Student: The target is an SgcJ/EcaC family oxidoreductase from Eisenbacteria bacterium.

Target sequence: MPRDWVTRTLSLQAAALLTLMGITSSCASEKREDPAPLKSAIEALNARFSEAFSHRDPAAIGQLYAEDAQALPPGAAPVAGRIAIQELWKEVLGSPVARVQLETVEVDGNPSTAWETGRYTLIAKDGSTMDAGKYIVVWKHDDAGWKIYRDMWSSNSPPQAPAPGGPSAERPAKR

Starting minibinder sequence: NAYIRSLARRYGAVAKELAPLKRRIARESPNPDDISPEDRDQLARLSWQAFQLAFQIRQAARELRRQ

The predicted pose of the binder on its target:
Amino acid sequence: MPRDWVTRTLSLQAAALLTLMGITSSCASEKREDPAPLKSAIEALNARFSEAFSHRDPAAIGQLYAEDAQALPPGAAPVAGRIAIQELWKEVLGSPVARVQLETVEVDGNPSTAWETGRYTLIAKDGSTMDAGKYIVVWKHDDAGWKIYRDMWSSNSPPQAPAPGGPSAERPAKR
Amino acid sequence: NAYIRSLARRYGAVAKELAPLKRRIARESPNPDDISPEDRDQLARLSWQAFQLAFQIRQAARELRRQ
Repeated sequence: MPRDWVTRTLSLQAAALLTLMGITSSCASEKREDPAPLKSAIEALNARFSEAFSHRDPAAIGQLYAEDAQALPPGAAPVAGRIAIQELWKEVLGSPVARVQLETVEVDGNPSTAWETGRYTLIAKDGSTMDAGKYIVVWKHDDAGWKIYRDMWSSNSPPQAPAPGGPSAERPAKR
Repeated sequence: NAYIRSLARRYGAVAKELAPLKRRIARESPNPDDISPEDRDQLARLSWQAFQLAFQIRQAARELRRQ
């Protein structure tokens, strides 16, 4: 009975192999076709940003950025690279801002690139609102996961008007 | 540099509002819990504006030194 001896070995190995093949096919199909996990993944990363900020941890903030990322702050030149962006946030952590709230409004993308629009609120230690605004973030996915690739934000409030003689930003913002 | 001078004028405008606000609050509400909601909001906004302008001045000065 040459086939009967192999049946015991094949039944153990075949059951394991068939289970692995079934799991692989099911997982790949679900992840590629469902955009809701993308928004949830981005929201989790934004929560990690807010937590790192509250813990005054600029290195943890920096790790959310790609190595070749750029931050595009209002009224300043672009800040290029993870290390320089970490130093940007270290400087901001010296401000009166205690917390940053982030609200994701929209996320869209593909398995390698996502773009997010959202709102931010800067909150003082006493709970008062210091600033509110909006942002756009381009995310890229690599072997380490989703990383911030381009990060641009602006306040909803107008710039403080200069004294007379500097007219370039003198009207209050209205939407 | 005209950009830095513009930032400095805006910082001066914020400081002209912020300094007397802080002095009045310290005099009238020595316990922080007694600061009115309106004064808390104004203090928070002016404090952030001052920080942001100072940051922008420092960044502009750093950029100028690279040139």

Tutor: All structures and binding effects here are computed predictions that only experiments could confirm.

Student: The first step changes the binder's phenylalanine 55 to lysine. What happens?

Tutor: In the starting design, our reference, Phe55 lies on the second helix and rests against the target's Leu88 and Glu91. Predicted affinity decreases sharply. The variant has no reliable placement on the target, so its contacts are unknown. Lysine could in principle pair with Glu91, but it probably covers the nonpolar Leu88 less well than a ring does.

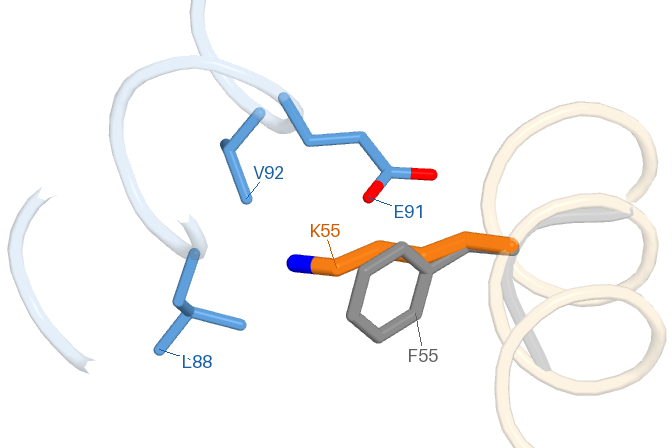
Phenylalanine 55 to lysine is overlaid on the reference pose, with the old side chain gray, the new one orange, and target residues Leu88, Glu91 and Val92 blue. In every panel, a dashed line is a polar contact in that particular model; the discussion ignores those that don't recur across predictions.

Student: What about changing the binder's arginine 10 to leucine, glutamate 17 to valine and tryptophan 48 to asparagine?

Tutor: On the first helix, Arg10 hydrogen-bonds to the target's Gln160 backbone and touches Pro162, while Glu17 grazes Gln160. On the second, Trp48 covers the target's Val97, Leu122, Met130 and Asp131, hydrogen-bonding to that aspartate. There is a large decrease in predicted affinity, and no trustworthy complex emerges. Small, polar asparagine may leave that mostly hydrophobic patch uncovered, though the other replacements could contribute.

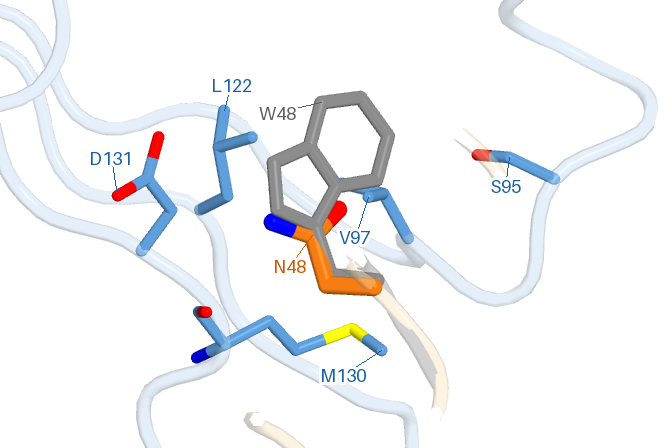
Tryptophan 48 to asparagine is overlaid on the reference pose near target residues Val97, Leu122, Met130 and Asp131.

Student: And valine 14 to threonine, by itself?

Tutor: The binder's Val14, on the first helix, leans on the target's Gln160. Predicted affinity decreases steeply, leaving the binding arrangement uncertain. Threonine has nearly valine's shape but trades a methyl for a hydroxyl, so this spot may need to stay nonpolar. The contact alone doesn't explain so large an effect.

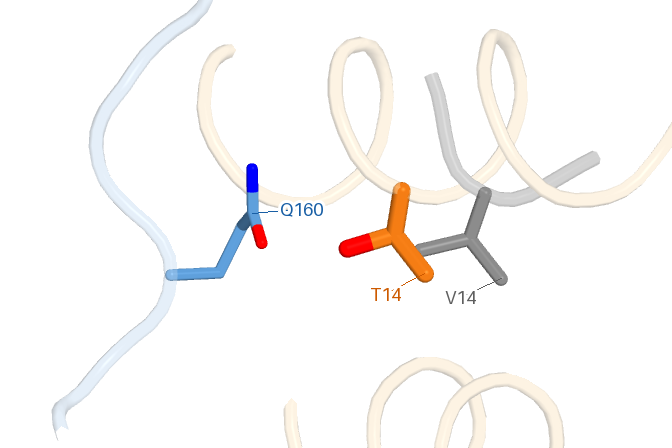
Valine 14 to threonine is shown beside the target's Gln160.

Student: How does arginine 62 to isoleucine fare?

Tutor: Arg62, late in the binder's second helix, forms a salt bridge with the target's Glu91. This step greatly decreases predicted affinity, and the binder cannot be placed with confidence. Isoleucine is short and uncharged, so losing the charge pair is the likely cause.

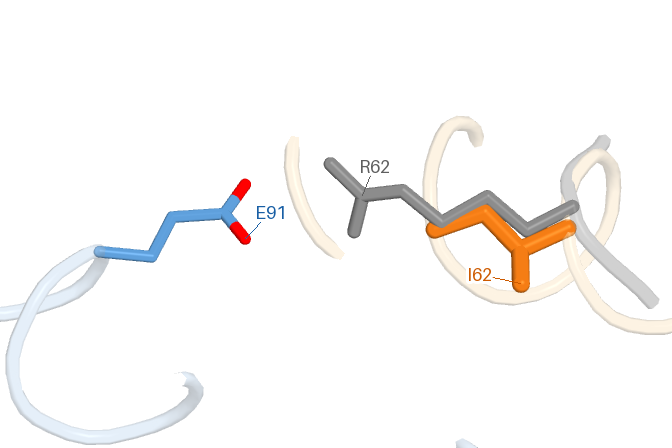
Arginine 62 to isoleucine is overlaid on the reference pose beside the target's Glu91.

Student: Suppose the binder changes glutamate 17 to glutamine, alanine 44 to tryptophan and phenylalanine 51 to tyrosine.

Tutor: Glu17 only brushes the target's Gln160. On the second helix, Ala44 sits against the target's Met130, and Phe51 against the target's Val92, Gly94, Ser95 and Pro96. Predicted affinity decreases markedly, with no dependable structure to inspect. Tryptophan might crowd the space that alanine fits, or tyrosine's hydroxyl might lack a partner, but the effects can't be separated.

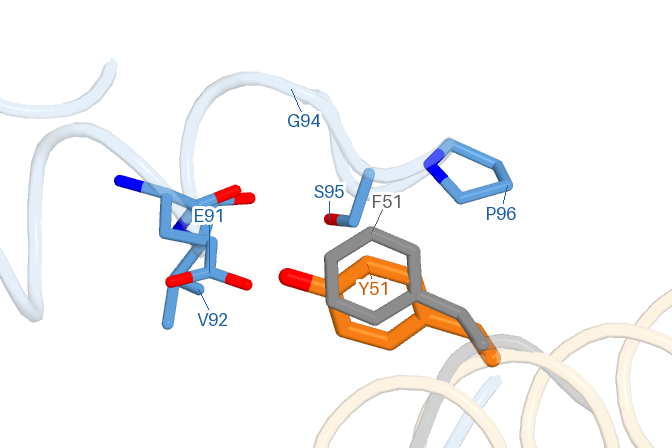
Phenylalanine 51 to tyrosine is overlaid on the reference pose near target residues Val92, Gly94, Ser95 and Pro96.

Student: What follows from alanine 13 to phenylalanine, serine 47 to glutamate and tryptophan 48 to arginine?

Tutor: The binder's Ala13 lightly touches the target's Gln160 and Ala161, and its Ser47 skims the target's Pro96 and Met130. Its Trp48 covers the target patch around Val97 and Leu122. The result is a steep decrease in predicted affinity, without a credible bound arrangement. Putting charges against largely hydrophobic surface is a plausible cause, although the added bulk at position 13 may also matter.

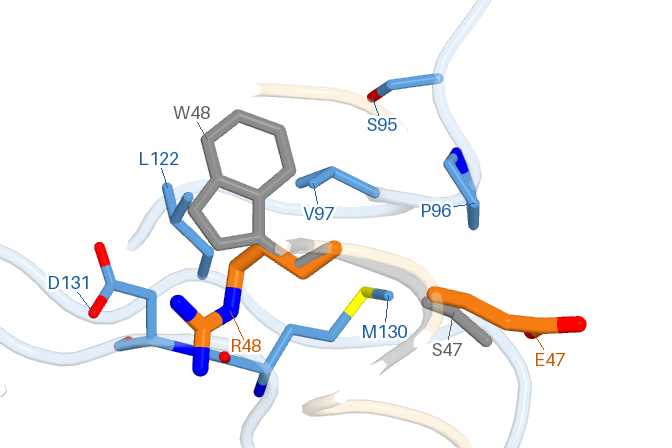
Tryptophan 48 to arginine and serine 47 to glutamate are overlaid on the reference pose near target residues Pro96, Val97, Leu122, Met130 and Asp131.

Student: What does phenylalanine 55 to arginine do?

Tutor: The binder again gives up the ring that meets the target's Leu88 and Glu91. Predicted affinity decreases substantially, and the new contacts can't be established. Arginine and lysine behave alike here, suggesting that a positive charge near Glu91 is no substitute for the ring's packing.

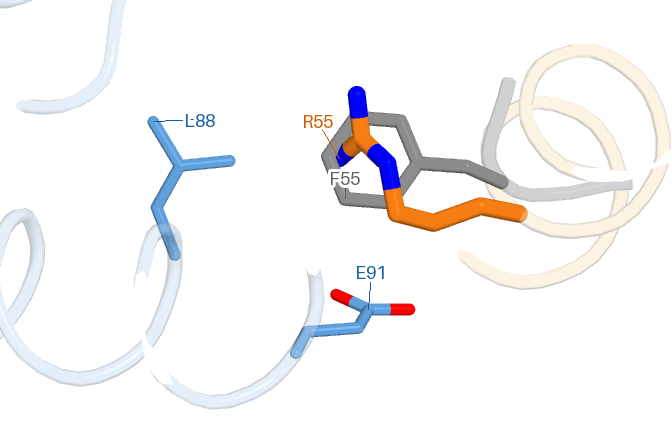
Phenylalanine 55 to arginine is shown with target residues Leu88 and Glu91.

Student: Next come the binder's arginine 10 to lysine, valine 14 to leucine and phenylalanine 51 to valine. What is predicted?

Tutor: Arg10 and Val14 both meet the target's Gln160, while Phe51 lies along the target stretch from Val92 to Pro96. Together the replacements decrease predicted affinity by a wide margin, and no reliable pose results. Each keeps its charge or hydrophobic character, so size and shape probably matter too. Valine, for instance, reaches much less far than phenylalanine, but no single replacement can be blamed.

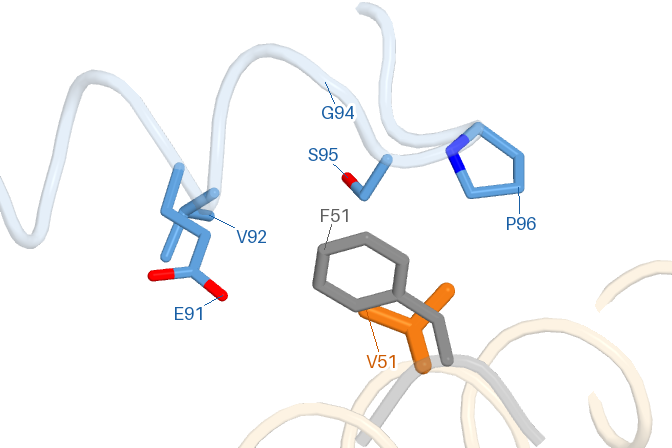
Phenylalanine 51 to valine is overlaid on the reference pose near target residues Val92, Gly94, Ser95 and Pro96.

Student: And aspartate 41 to asparagine?

Tutor: Asp41, on the binder's second helix, just reaches the target's Thr129. Predicted affinity increases, and this variant becomes the reference. Asn41 lightly touches the target's Ser128 and Thr129, while the binder's Gln49 and Leu53 now settle against the target's Gln160. Removing a negative charge near the target's Asp126 and Asp131 may help, but such faint local contacts don't establish the reason.

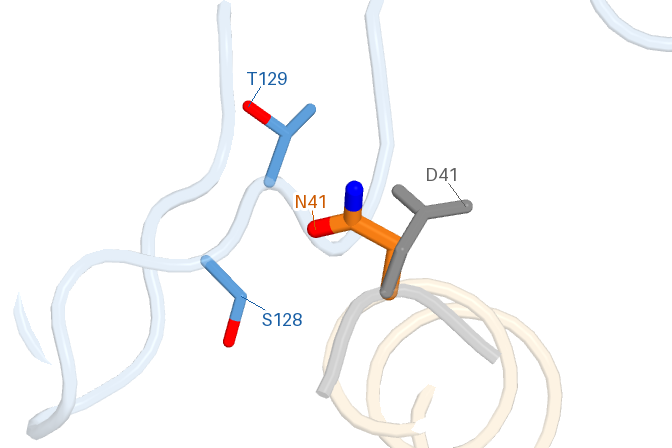
Aspartate 41 to asparagine is shown with target residues Ser128 and Thr129.

Student: From there, what about the binder's tyrosine 3 to arginine, asparagine 41 to aspartate and alanine 44 to serine?

Tutor: Tyr3, early in the first helix, hydrogen-bonds to the target's Gly75 backbone. Asn41 grazes the target's Ser128 and Thr129, and Ala44 meets the target's Met130. Predicted affinity decreases strongly. Arg3 keeps the backbone bond, Asp41 brushes only Ser128, and Ser44 keeps the Met130 contact while adding a hydrogen bond to Ser128. However, the binder shifts, and its Arg10 loses the bond to the target's Gln160. That shift and the restored charge at 41 may outweigh the new bond.

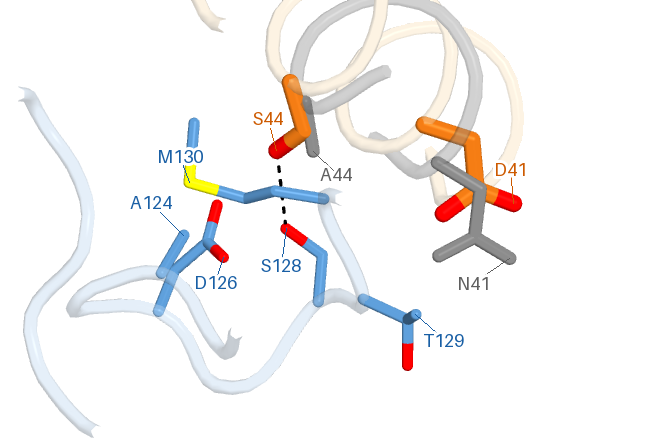
Alanine 44 to serine and asparagine 41 to aspartate are shown with target residues Asp126, Ser128, Thr129 and Met130.

Student: How about the binder's asparagine 41 to aspartate, tryptophan 48 to tyrosine and phenylalanine 51 to tryptophan?

Tutor: In the reference, Asn41 skims the target's Ser128 and Thr129. Trp48 covers the target's Val97, Leu122, Met130 and Asp131, and Phe51 rests on the target's Val92, Ser95 and Pro96. This step increases predicted affinity, so all three replacements carry into a new reference.

Both new rings meet the same partners as the old ones, although Tyr48 lacks the hydrogen bond to Asp131. The binder shifts, and its Gln49 and Leu53 no longer press against the target's Gln160. Since position 41 simply returns to its starting residue, the gain probably comes from the aromatic pair. A smaller ring at 48 with a larger one at 51 may fit the surface better, but neither can be credited alone.

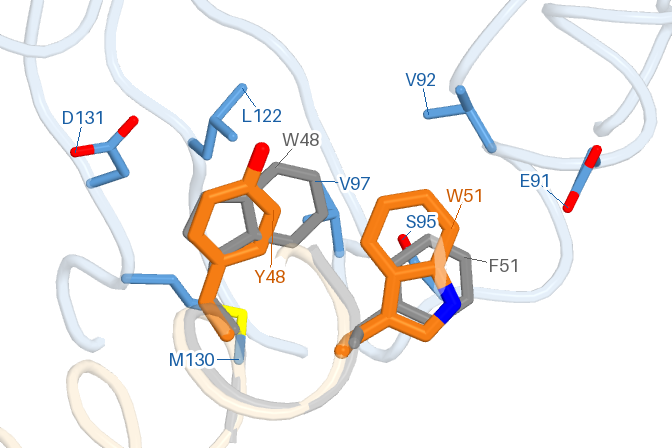
Tryptophan 48 to tyrosine and phenylalanine 51 to tryptophan are shown with target residues Val92, Ser95, Val97, Leu122, Met130 and Asp131.

Student: What happens with the binder's tyrosine 48 to arginine, arginine 62 to glutamine and arginine 66 to asparagine?

Tutor: Tyr48 covers the patch around the target's Leu122, Arg62 pairs with the target's Glu91, and Arg66, near the binder's end, has no consistent partner. Predicted affinity decreases sharply, and the complex is too uncertain to interpret. Losing both an aromatic contact and a salt bridge would plausibly account for that, in line with earlier steps.

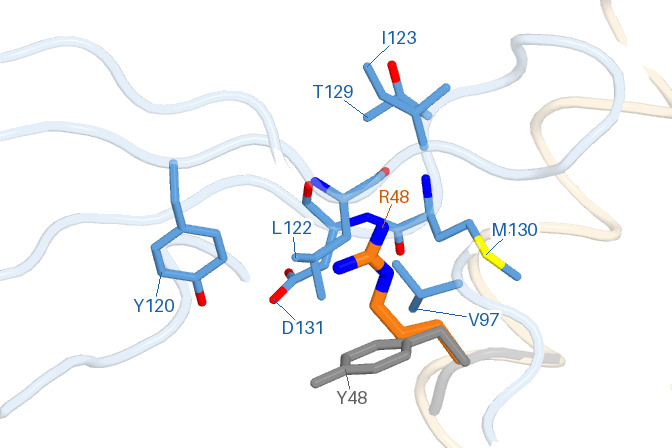
Tyrosine 48 to arginine is overlaid on the reference pose near target residues Val97, Leu122, Met130 and Asp131.

Student: And the binder's alanine 44 to serine, arginine 45 to serine and tryptophan 51 to phenylalanine?

Tutor: Ala44 sits on the target's Met130, Arg45 grazes the target's Thr129 and Met130, and Trp51 lies against the target's Val92, Ser95 and Pro96. A large decrease in predicted affinity follows, with no convincing placement. Phenylalanine served at 51 alongside Trp48, but may be too small alongside Tyr48. Losing Arg45, or putting two serines into a helix, could also be costly.

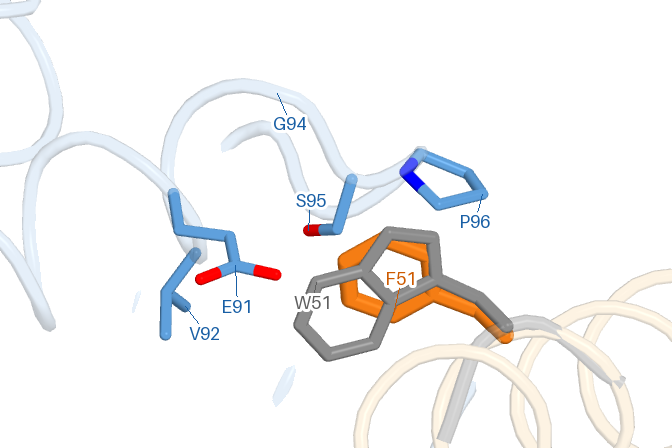
Tryptophan 51 to phenylalanine is overlaid on the reference pose near target residues Val92, Ser95 and Pro96.

Student: What of the binder's arginine 45 to lysine, phenylalanine 55 to leucine and glutamate 63 to arginine?

Tutor: Arg45 brushes the target's Thr129 and Met130, Phe55 rests on the target's Leu88 and Glu91, and Glu63 just reaches the target's Ala77. Predicted affinity decreases greatly. Lys45 and Arg63 keep those faint contacts and also graze the target's Ser157 and Pro78, respectively. Leu55 still meets Glu91 but no longer packs against Leu88. Elsewhere, the binder's Asp41 gains a hydrogen bond to the Thr129 backbone, and its Gln59 loses its packing against the target's Ala76. Uncovering Leu88 is a reasonable suspect, given the other replacements at 55, though it isn't isolated here.

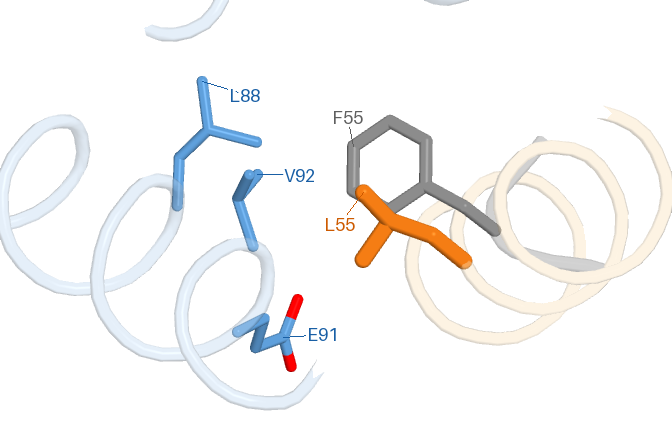
Phenylalanine 55 to leucine is shown with target residues Leu88, Glu91 and Val92.

Student: What does alanine 44 to serine do alone?

Tutor: The binder's Ala44 lies against the target's Met130. Predicted affinity is essentially unchanged, so the reference keeps alanine. Ser44 retains that contact and hydrogen-bonds to the target's Ser128, while the binder's Asp41 bonds to the target's Thr129 backbone. These bonds may only repay the cost of taking polar groups out of water. The earlier decreases involving Ser44 therefore probably arise from the accompanying replacements or from the combinations.

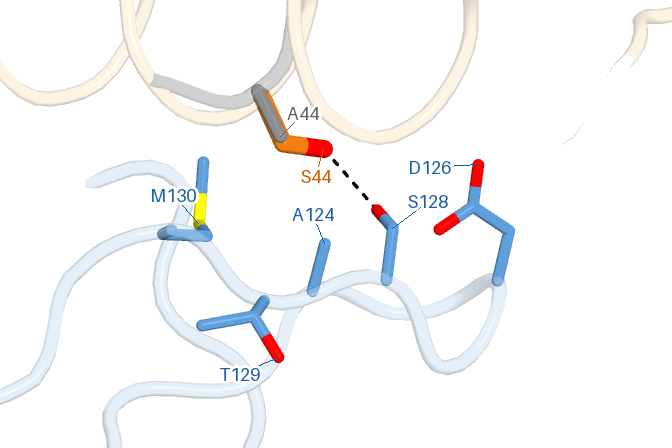
Alanine 44 to serine is shown with target residues Ser128, Thr129 and Met130.

Student: Which design comes out best overall?

Tutor: It is the current reference, which differs from the start only by tryptophan 48 to tyrosine and phenylalanine 51 to tryptophan. Predicted affinity increases greatly over the starting design, and the interface is modelled with confidence.

Final sequence: NAYIRSLARRYGAVAKELAPLKRRIARESPNPDDISPEDRDQLARLSYQAWQLAFQIRQAARELRRQ

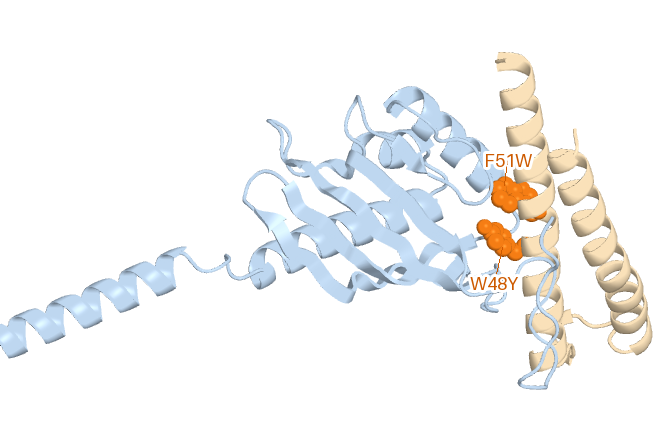
The whole final complex is shown with the target pale blue, the binder pale orange, and the side chains that differ from the start as orange spheres.

Student: So what does this target want from a binder?

Tutor: The predictions favor a row of aromatic side chains on the binder's second helix. Tyr48 covers the target's Val97, Leu122, Met130 and Asp131, Trp51 meets the target's Val92, Ser95 and Pro96, and Phe55 rests on the target's Leu88 and Glu91. Positive binder residues flank this row, with Arg40 pairing with the target's Asp126, and Arg58 and Arg62 with Glu91. A small residue suits binder position 44, where alanine and serine do about equally well.

Around that core, the binder's Tyr3, Gln56 and Gln59 meet the target loop from Pro74 to Ala76, while its Arg10 and nonpolar Val14 lie against the target's Gln160. Of these, only Val14 is tested alone.

The predictions argue most directly against a positive charge at binder position 55, threonine at 14 and isoleucine in place of Arg62. Combined steps also cast doubt on asparagine or arginine at 48, valine at 51, leucine at 55 and great bulk at 44. Overall, they favor well-fitted rings and preserved salt bridges over extra hydrogen bonds.